# Binding the strands and loops of a murein L,D-transpeptidase family protein

A surface that mixes hydrophobic side chains with charged ones asks two things of a binder: to cover the nonpolar groups closely, and to leave the polar ones with either water or a suitable partner. This was the problem posed by a site on a murein L,D-transpeptidase catalytic domain family protein from Gammaproteobacteria. All structures and effects on binding described here were inferred by computation, not observed in experiments.

Target sequence: MIDYGKPSSQKRFWVIDAAKRKVLFASYVSHGKNSGALYARNFSNVVNSHQTSIGIFRAAETYYGKHGYSLRLDGLSKGINDNARRRAIVIHGATYAHPSVIAKTGQLGRSWGCPALPSYLSKKVINTIKNGTYIYAFA

Starting binder, a helical miniprotein of 79 residues: QSIIERAMEDYRRLRREFSDALREAARNGELSDRAMRLIDRMRELMHSPEFAALDNAGKGAFKNDEDFLAFIRAGRRAQ

Predicted starting complex, target first:
């Protein structure tokens, strides 16, 4: 669950175990630089927009890439995020997604459209949700 | 008030209530019955054609309520 309607300076990423009725993780998450500064206001499915997409995603396979350990996302919301795999939209860790950036600048760092997590948390989150977990991102 | 405006107000309220419930659950470590119902309502909305209609409405895609409703009806037929 990701609420992009909240400012990037607040926790807006949640991993939920519905069967156990538990919140497993609550975290900050970056949005794309062309979606907005403190708030993500503009969303896109367009290749190279540098904008975040909303909608339903399915977490797929992991890999190591230019951002390190990363989780590929399949977009399930036709016309809204269904270019996610083609756009290489992944969950990954980043130092610009650390809360200390908020203290210095008033906002979290931004990606090119990927949901970036604090680097000290990203591997645990990825390993929990990989291979079929649904992600609901809304604004 | 138009149908579009009401639908967008209802969506904003649902989103606010959802996020407040999750922030509370994160502090407490567990989800209340209310939090579980809000999660289910958000999931149900996002799986429906209404979600795409709300997204497009926010982008100014519809001239009037009839075009908005027609979009939703077309989405339901495709499901």
């Amino acid at each position: 669950m990701i609420d992009y309607g909240k400012p990037s300076s607040q926790k807006r990423f949640w991993v939920i175990d519905a069967a156990k009725r538990k919140v497993l993780f609550a975290s900050y998450v970056s949005h794309g630089k062309n979606s907005g500064a403190l708030y993500a206001r503009n969303f896109s499915n367009v290749v190279n927009s540098h904008q975040t997409s909303i909608g339903i995603f399915r977490a797929a396979e992991t890999y190591y890439g230019k951002h390190g350990y990363s989780l590929r996302l399949d977009g399930l919301s036709k016309g809204i995020n269904d270019n996610a795999r083609r756009r290489a939209i992944v969950i990954h860790g980043a130092t610009y997604a650390h809360p200390s950036v908020i203290a210095k600048t008033g906002q979290l760092g931004r990606s090119w459209g990927c949901p970036a997590l604090p680097s000290y948390l990203s591997k645990k989150v990825i390993n929990t949700i990989k291979n079929g977990t649904y992600i609901y991102a809304f604004a | 008030q138009s149908i579009i405006e009401r639908a967008m107000e209802d969506y904003r309220r649902l989103r606010r209530e959802f996020s407040d419930a999750l922030r509370e659950a994160a502090r407490n470590g567990e989800l209340s019955d209310r939090a579980m119902r809000l999660i289910d309502r958000m999931r149900e909305l996002m799986h429906s054609p209404e979600f795409a209609a709300l997204d497009n409405a926010g982008k100014g895609a519809f001239k009037n309520d009839e075009d908005f409703l027609a979009f939703i009806r077309a989405g339901r037929r495709a499901q």

In the starting model, binder helix 1 ran past target Met1, Asp3, Trp14 and Ala139, and the loop after it lay against target Arg21 to Val23. Helix 2 covered target Ile56, Tyr136 and Phe138, while helix 3 reached target Ile54. Each mutant was made from the running best, initially the starting design, and compared with it. Mutations always refer to the binder.

## Helix 2 and its flanks

R43M was predicted to diminish binding greatly. Binder Arg43, in helix 2, had packed against target Met1 and Tyr136, and methionine kept both partners. The mutation removed a positive charge and shortened the side chain, but the contacts did not explain so large a loss.

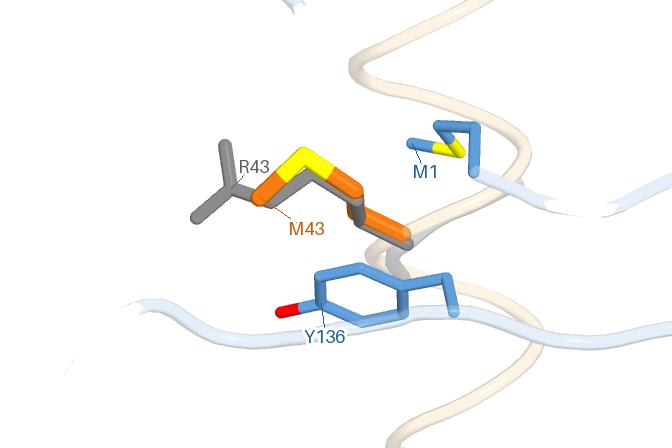
R43M beside target Met1 and Tyr136, with the old side chain in gray, the new one in orange and target residues in blue. These views use one predicted model apiece and draw its polar contacts as dashes; the text goes by what most predictions agree on, which may be fewer bonds.

S32E was far inferior by the score. Binder Ser32, in the loop before helix 2, had only grazed target Arg21. Glutamate might seem a natural partner for that arginine, yet the mutant could not be placed reliably on the target. The loop may have needed a small residue, or tolerated a second acid beside binder Asp33 poorly.

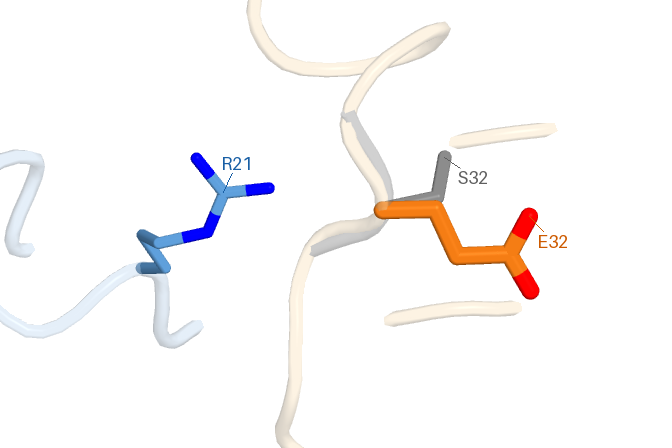
S32E near target Arg21.

The double mutant E30Y+F51L was expected to reduce affinity sharply. Binder Glu30, in the loop, had brushed target Arg21 and Lys22, while binder Phe51, in helix 3, had rested on target Ile54 and Phe138. The mutant's binding position was uncertain. Losing the aromatic ring was a plausible cause, although neither mutation was tested alone.

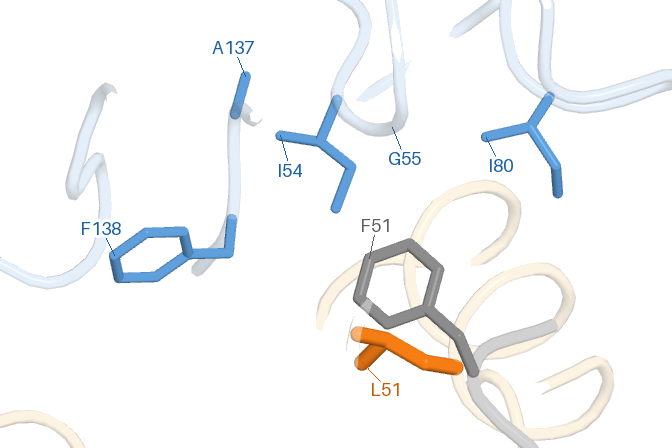
F51L among target Ile54, Ile80 and Phe138.

M42W+R43F was also predicted to diminish binding severely. In helix 2, binder Met42 had lain against target Phe138, and its neighbor Arg43 against target Met1 and Tyr136. No dependable arrangement of the complex emerged. Two bulky rings may have been hard to fit where flexible chains had been.

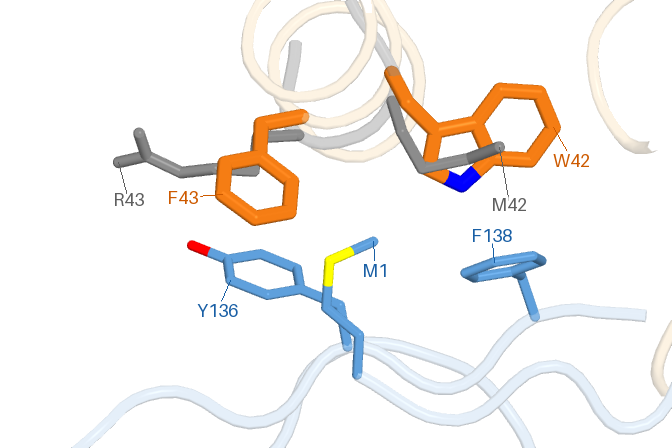
M42W+R43F with target Met1, Tyr136 and Phe138.

M46F was inferior by the score. Binder Met46 had fitted among target Gly55, Ile56, Tyr136, Ala137 and Phe138, and phenylalanine kept all but Gly55. Binder Phe51 traded target Phe138 for Gly55, while binder Leu22 and Asp55 picked up target Met1 and Ile80, respectively. The rigid ring apparently rearranged a cluster that pliable methionine suited better.

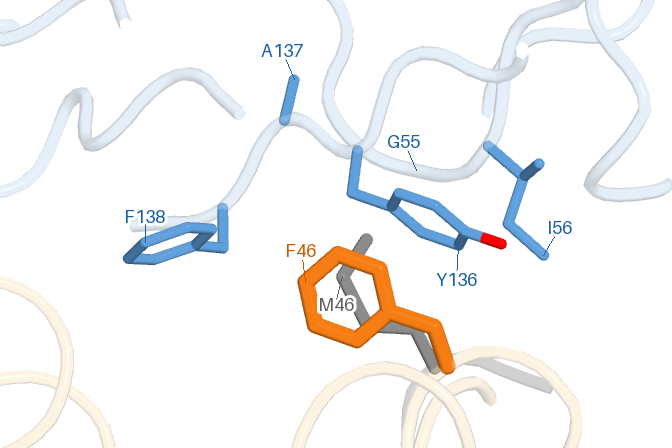
M46F among target Gly55, Ile56, Tyr136, Ala137 and Phe138.

On its own, R43F was expected to reduce affinity greatly. The ring still lay on target Met1 and Tyr136, so again the contacts offered no explanation. With two nonpolar replacements faring poorly, arginine's charge or reach seemed to matter in the starting design.

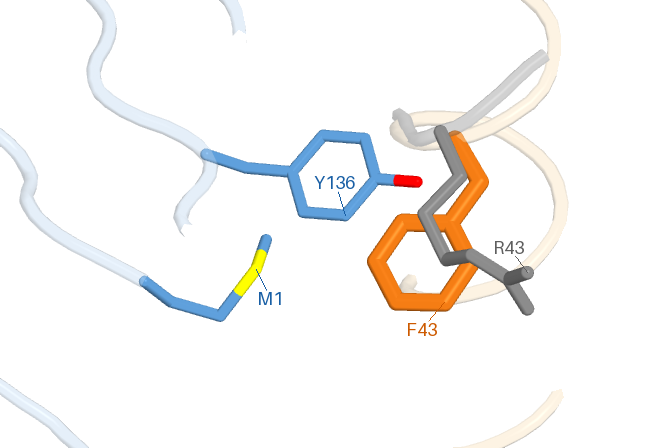
R43F beside target Met1 and Tyr136.

## Helix 1 and the ends of the target chain

L22Y was far inferior to the running best by the score. Binder Leu22 had nestled against target Trp14 and Ile16, on a hydrophobic stretch of strand. With tyrosine, the model did not settle on a trustworthy complex. The larger ring may have lacked room, or its hydroxyl a partner.

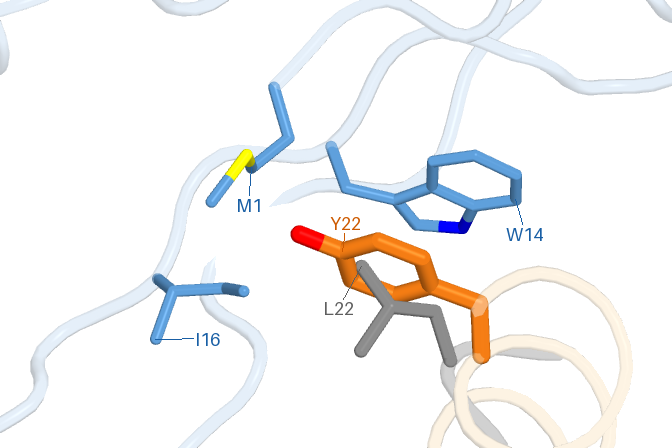
L22Y with target Met1, Trp14 and Ile16.

R15V was predicted to diminish binding. Binder Arg15 had stretched across target Asp3, Phe138 and Ala139 and hydrogen-bonded to the Ala139 backbone. Valine retained only Phe138, and a new contact between binder Phe51 and target Gly55 did not compensate. A short, branched side chain probably lacked the reach and polarity useful here.

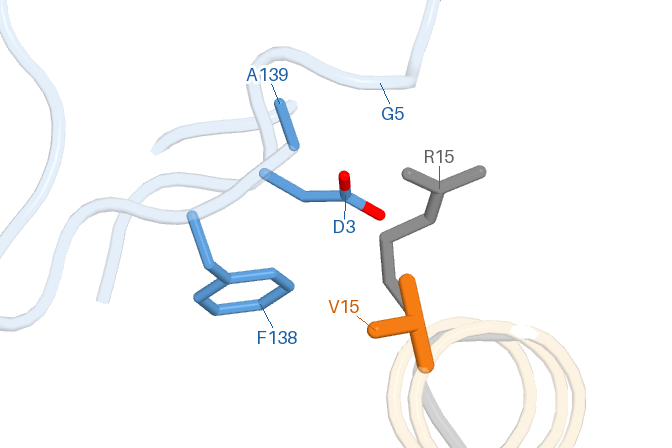
R15V near target Asp3, Gly5, Phe138 and Ala139.

R12Q was expected to enhance affinity and became the running best. Binder Arg12 had made no lasting contact, whereas glutamine hydrogen-bonded to the backbone of target Ala139. Binder Arg15 gave up its own bond to that backbone and gained contact with target Gly5, and target Ile16 passed from binder Leu22 to Leu31. The neutral amide may have been better placed to hold the end of the target chain.

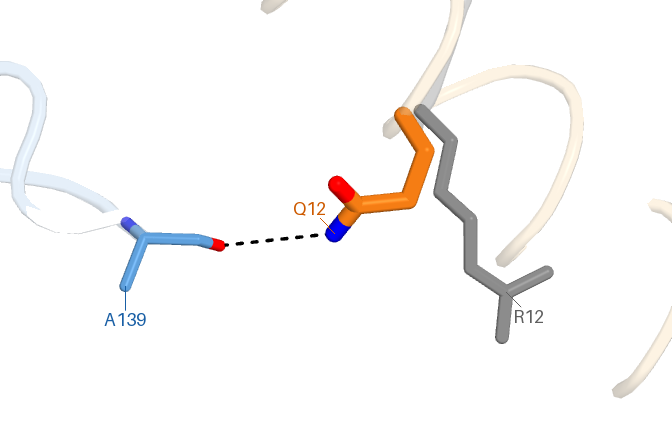
R12Q beside target Ala139.

## Polar side chains along the helices

Built on R12Q, the pair R43E+H47R was predicted to diminish binding drastically. Both original binder residues had leaned on target Tyr136, with His47 also hydrogen-bonding to it and touching target Ile56. The mutant had no reliable placement. Reversing one charge and replacing a compact ring could each have disturbed this patch, but their effects were not separated.

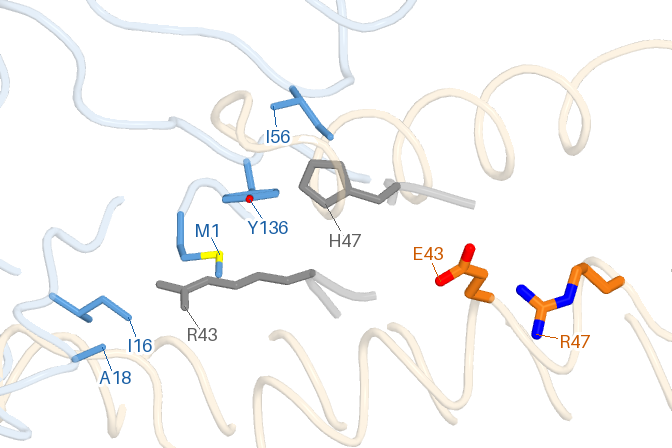
R43E+H47R, laid onto the earlier design's pose, with target Met1, Ile56 and Tyr136.

R23D was predicted to boost binding and was carried forward with R12Q. Binder Arg23, in helix 1, had held a positive charge close to target Lys6. Aspartate formed a salt bridge with that lysine and a hydrogen bond to target Trp14. Binder Ser19 also settled against that tryptophan, and binder Asp55 against target Ile54. Turning repulsion into attraction was the likeliest reason for the gain.

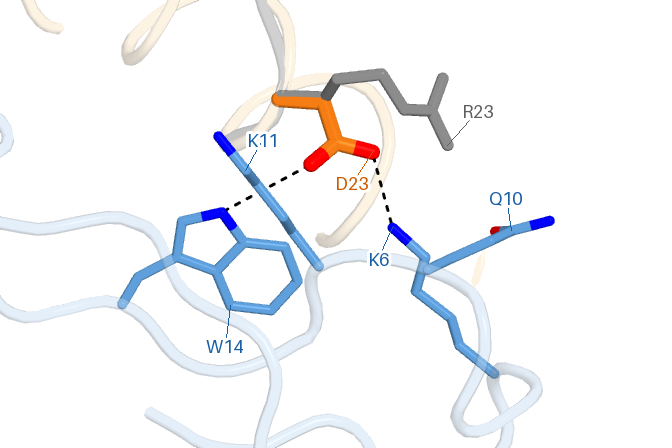
R23D with target Lys6, Gln10, Lys11 and Trp14.

D55S was about level by the score and was not kept. Binder Asp55, in helix 3, had packed against target Ile54, which serine scarcely reached. That contact between a carboxylate-bearing side chain and a hydrophobic one had presumably contributed little.

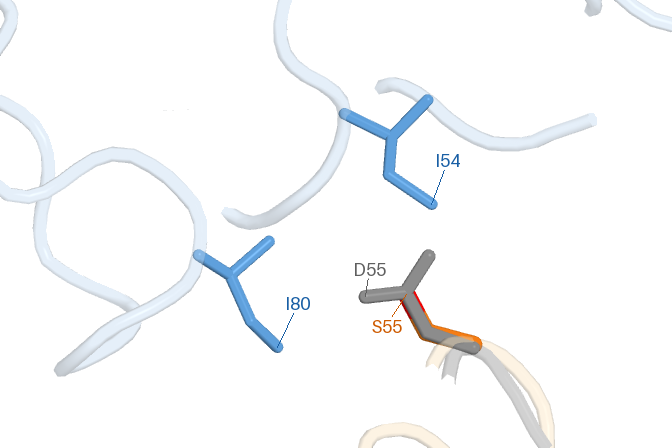
D55S near target Ile54 and Ile80.

## Helix 1 and the adjoining loop

Y11R+D23T was expected to reduce affinity. Binder Tyr11 had lain on target Ala139 and hydrogen-bonded to its backbone, but arginine hardly met it. Binder Thr23 lost the salt bridge to target Lys6 and the hydrogen bond to Trp14. Binder Ser19, Phe51 and Asp55 each lost a packing contact too. Since two polar anchors went together, either could have accounted for the decline.

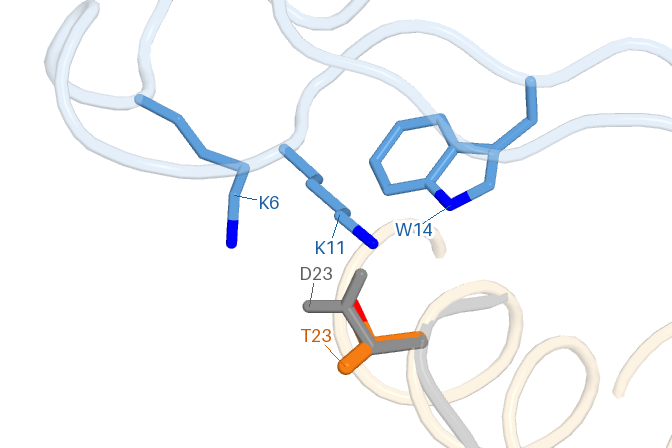
D23T with target Lys6, Lys11 and Trp14.

By the score, L31F+K59Y was far inferior. Like leucine, binder Phe31 packed on target Ile16, Arg21, Lys22 and Val23 and paired its backbone with that of Arg21, but a further hydrogen bond to that arginine vanished. In helix 3, binder Lys59 had skimmed target Phe43, and tyrosine merely skimmed target Arg41 as well. Binder Phe18 lost target Trp14, while binder Leu22 gained target Met1. These modest shifts did not clearly explain the size of the drop.

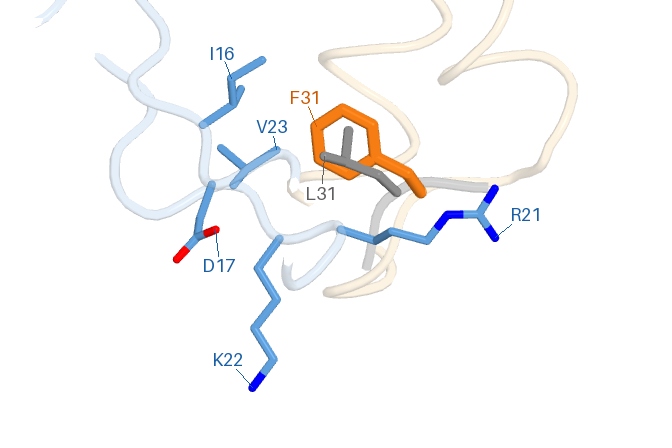
L31F among target Ile16, Arg21, Lys22 and Val23.

D23E+A25R was predicted to diminish binding. Binder Glu23 kept the negative charge but made no persistent contact, forfeiting the bonds to target Lys6 and Trp14. Binder Arg25, like the alanine before it, only brushed target Val23. Binder Ser19 came away from target Trp14, and binder Glu30 met target Arg21. Glutamate's extra methylene may have misplaced the carboxylate, though a cost from A25R could not be excluded.

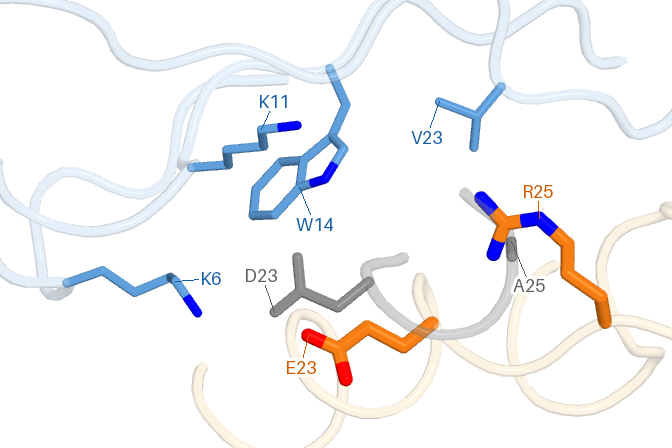
D23E+A25R with target Lys6, Trp14 and Val23.

## The nonpolar face and its rim

F18V+D55Y was superior by the score, and both mutations joined the running best. Binder Phe18 had packed on target Met1, Trp14 and Phe138, whereas valine only grazed Met1 and Phe138. In helix 3, binder Tyr55 covered target Ile80 as well as Ile54, a nonpolar pair well suited to an aromatic ring.

Binder Ser19, Leu22 and Asp23 gained packing on target Asp3, Met1 and Trp14, respectively. Meanwhile binder Leu31 lost target Lys22 and a hydrogen bond to Arg21, and binder Met46 lost target Ala137. Tyrosine may have added useful surface, or valine may have let helix 1 sit differently; neither could be credited alone.

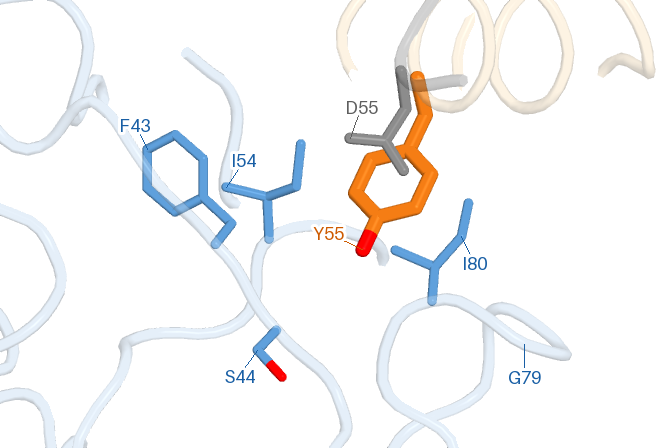
D55Y with target Phe43, Ile54 and Ile80.

V18I+A26I was expected to leave affinity about the same and was not retained. Binder Ile18 remained at the fringe of target Met1 and Phe138. Binder Ile26 kept alanine's contact with target Val23 and also reached the target's own Ala26. Gains elsewhere, including a backbone hydrogen bond from binder Gly29 to target Lys22, may have been offset as binder Ser19, Leu22 and Asp23 lost their recently acquired packing.

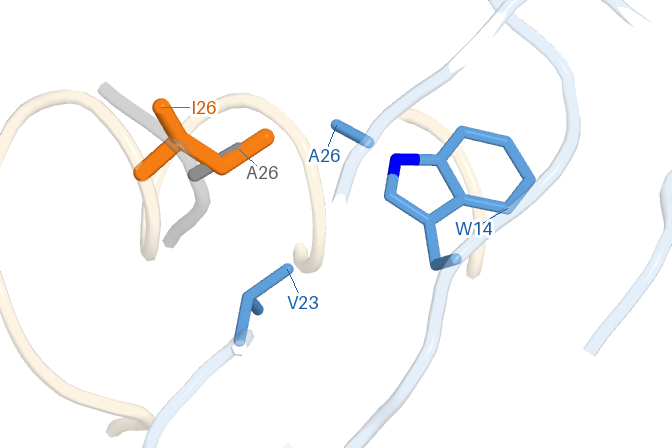
A26I near target Trp14, Val23 and Ala26.

N28T made no appreciable difference to predicted binding, so the running best stood. Neither asparagine nor threonine engaged the target steadily from this end of helix 1. Binder Ser19 lost its packing on target Asp3 at no evident cost.

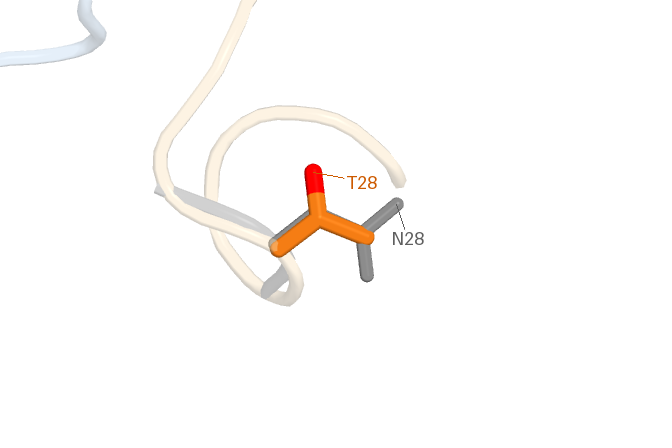
N28T, with no target residue close enough to be drawn.

R43M, now made in the design carrying R12Q+F18V+R23D+D55Y, was about equal by the score and was not adopted. Methionine packed on target Met1 and Tyr136 just as arginine had. The same mutation had been very costly in the starting design, so interactions acquired since may have made the complex less dependent on binder Arg43. Its local contacts did not reveal why.

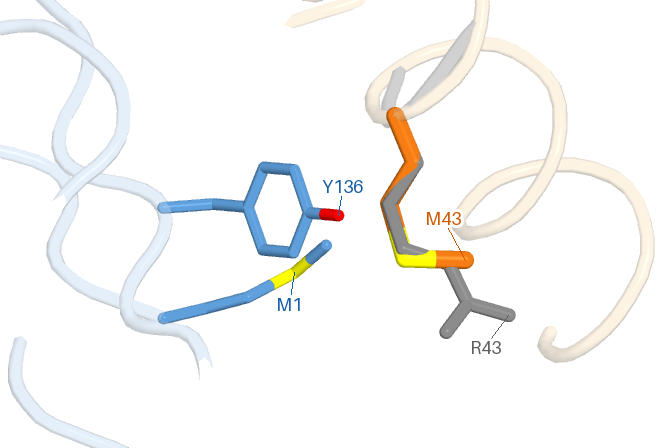
R43M with target Met1 and Tyr136.

## The whole interface

The best design overall carried R12Q+F18V+R23D+D55Y. It was far superior to the start by the score, and its interface was modelled with confidence.

Final sequence: QSIIERAMEDYQRLRREVSDALDEAARNGELSDRAMRLIDRMRELMHSPEFAALYNAGKGAFKNDEDFLAFIRAGRRAQ

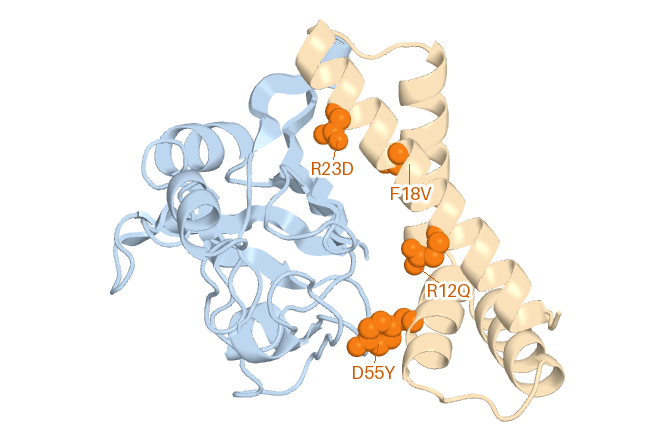
The final complex, with the target in pale blue, the binder in pale orange and side chains that differ from the start as orange spheres.

The predictions favored aliphatic side chains of moderate size in the hydrophobic contacts: binder Leu22 against target Met1 and Trp14, binder Met46 among target Ile56, Tyr136 and Phe138, and binder Leu31 along target Arg21 and Val23. Aromatic replacements at these positions fared worse, although L31F was tested only in a pair. Rings were better accommodated on helix 3, where binder Phe51 and Tyr55 covered target Ile54 and Ile80. With Tyr55 present, valine sufficed at binder position 18.

Among polar contacts, the predictions favored aspartate at binder position 23, facing target Lys6 and Trp14, and a long arginine at position 15, which formed a salt bridge with target Asp3. They preferred glutamine to arginine at binder position 12, although its hydrogen bond was not among the final contacts. The best design also kept hydrogen bonds from binder Tyr11, His47 and Lys59 to target Ala139, Tyr136 and Phe43, respectively, and a salt bridge from binder Asp33 to target Arg21.

The models argued against a positive charge beside target Lys6, extra bulk in the aliphatic contacts, and glutamate in place of binder Ser32. Arginine remained the safest choice at binder position 43, where methionine was tolerated only after the rest of the design had changed.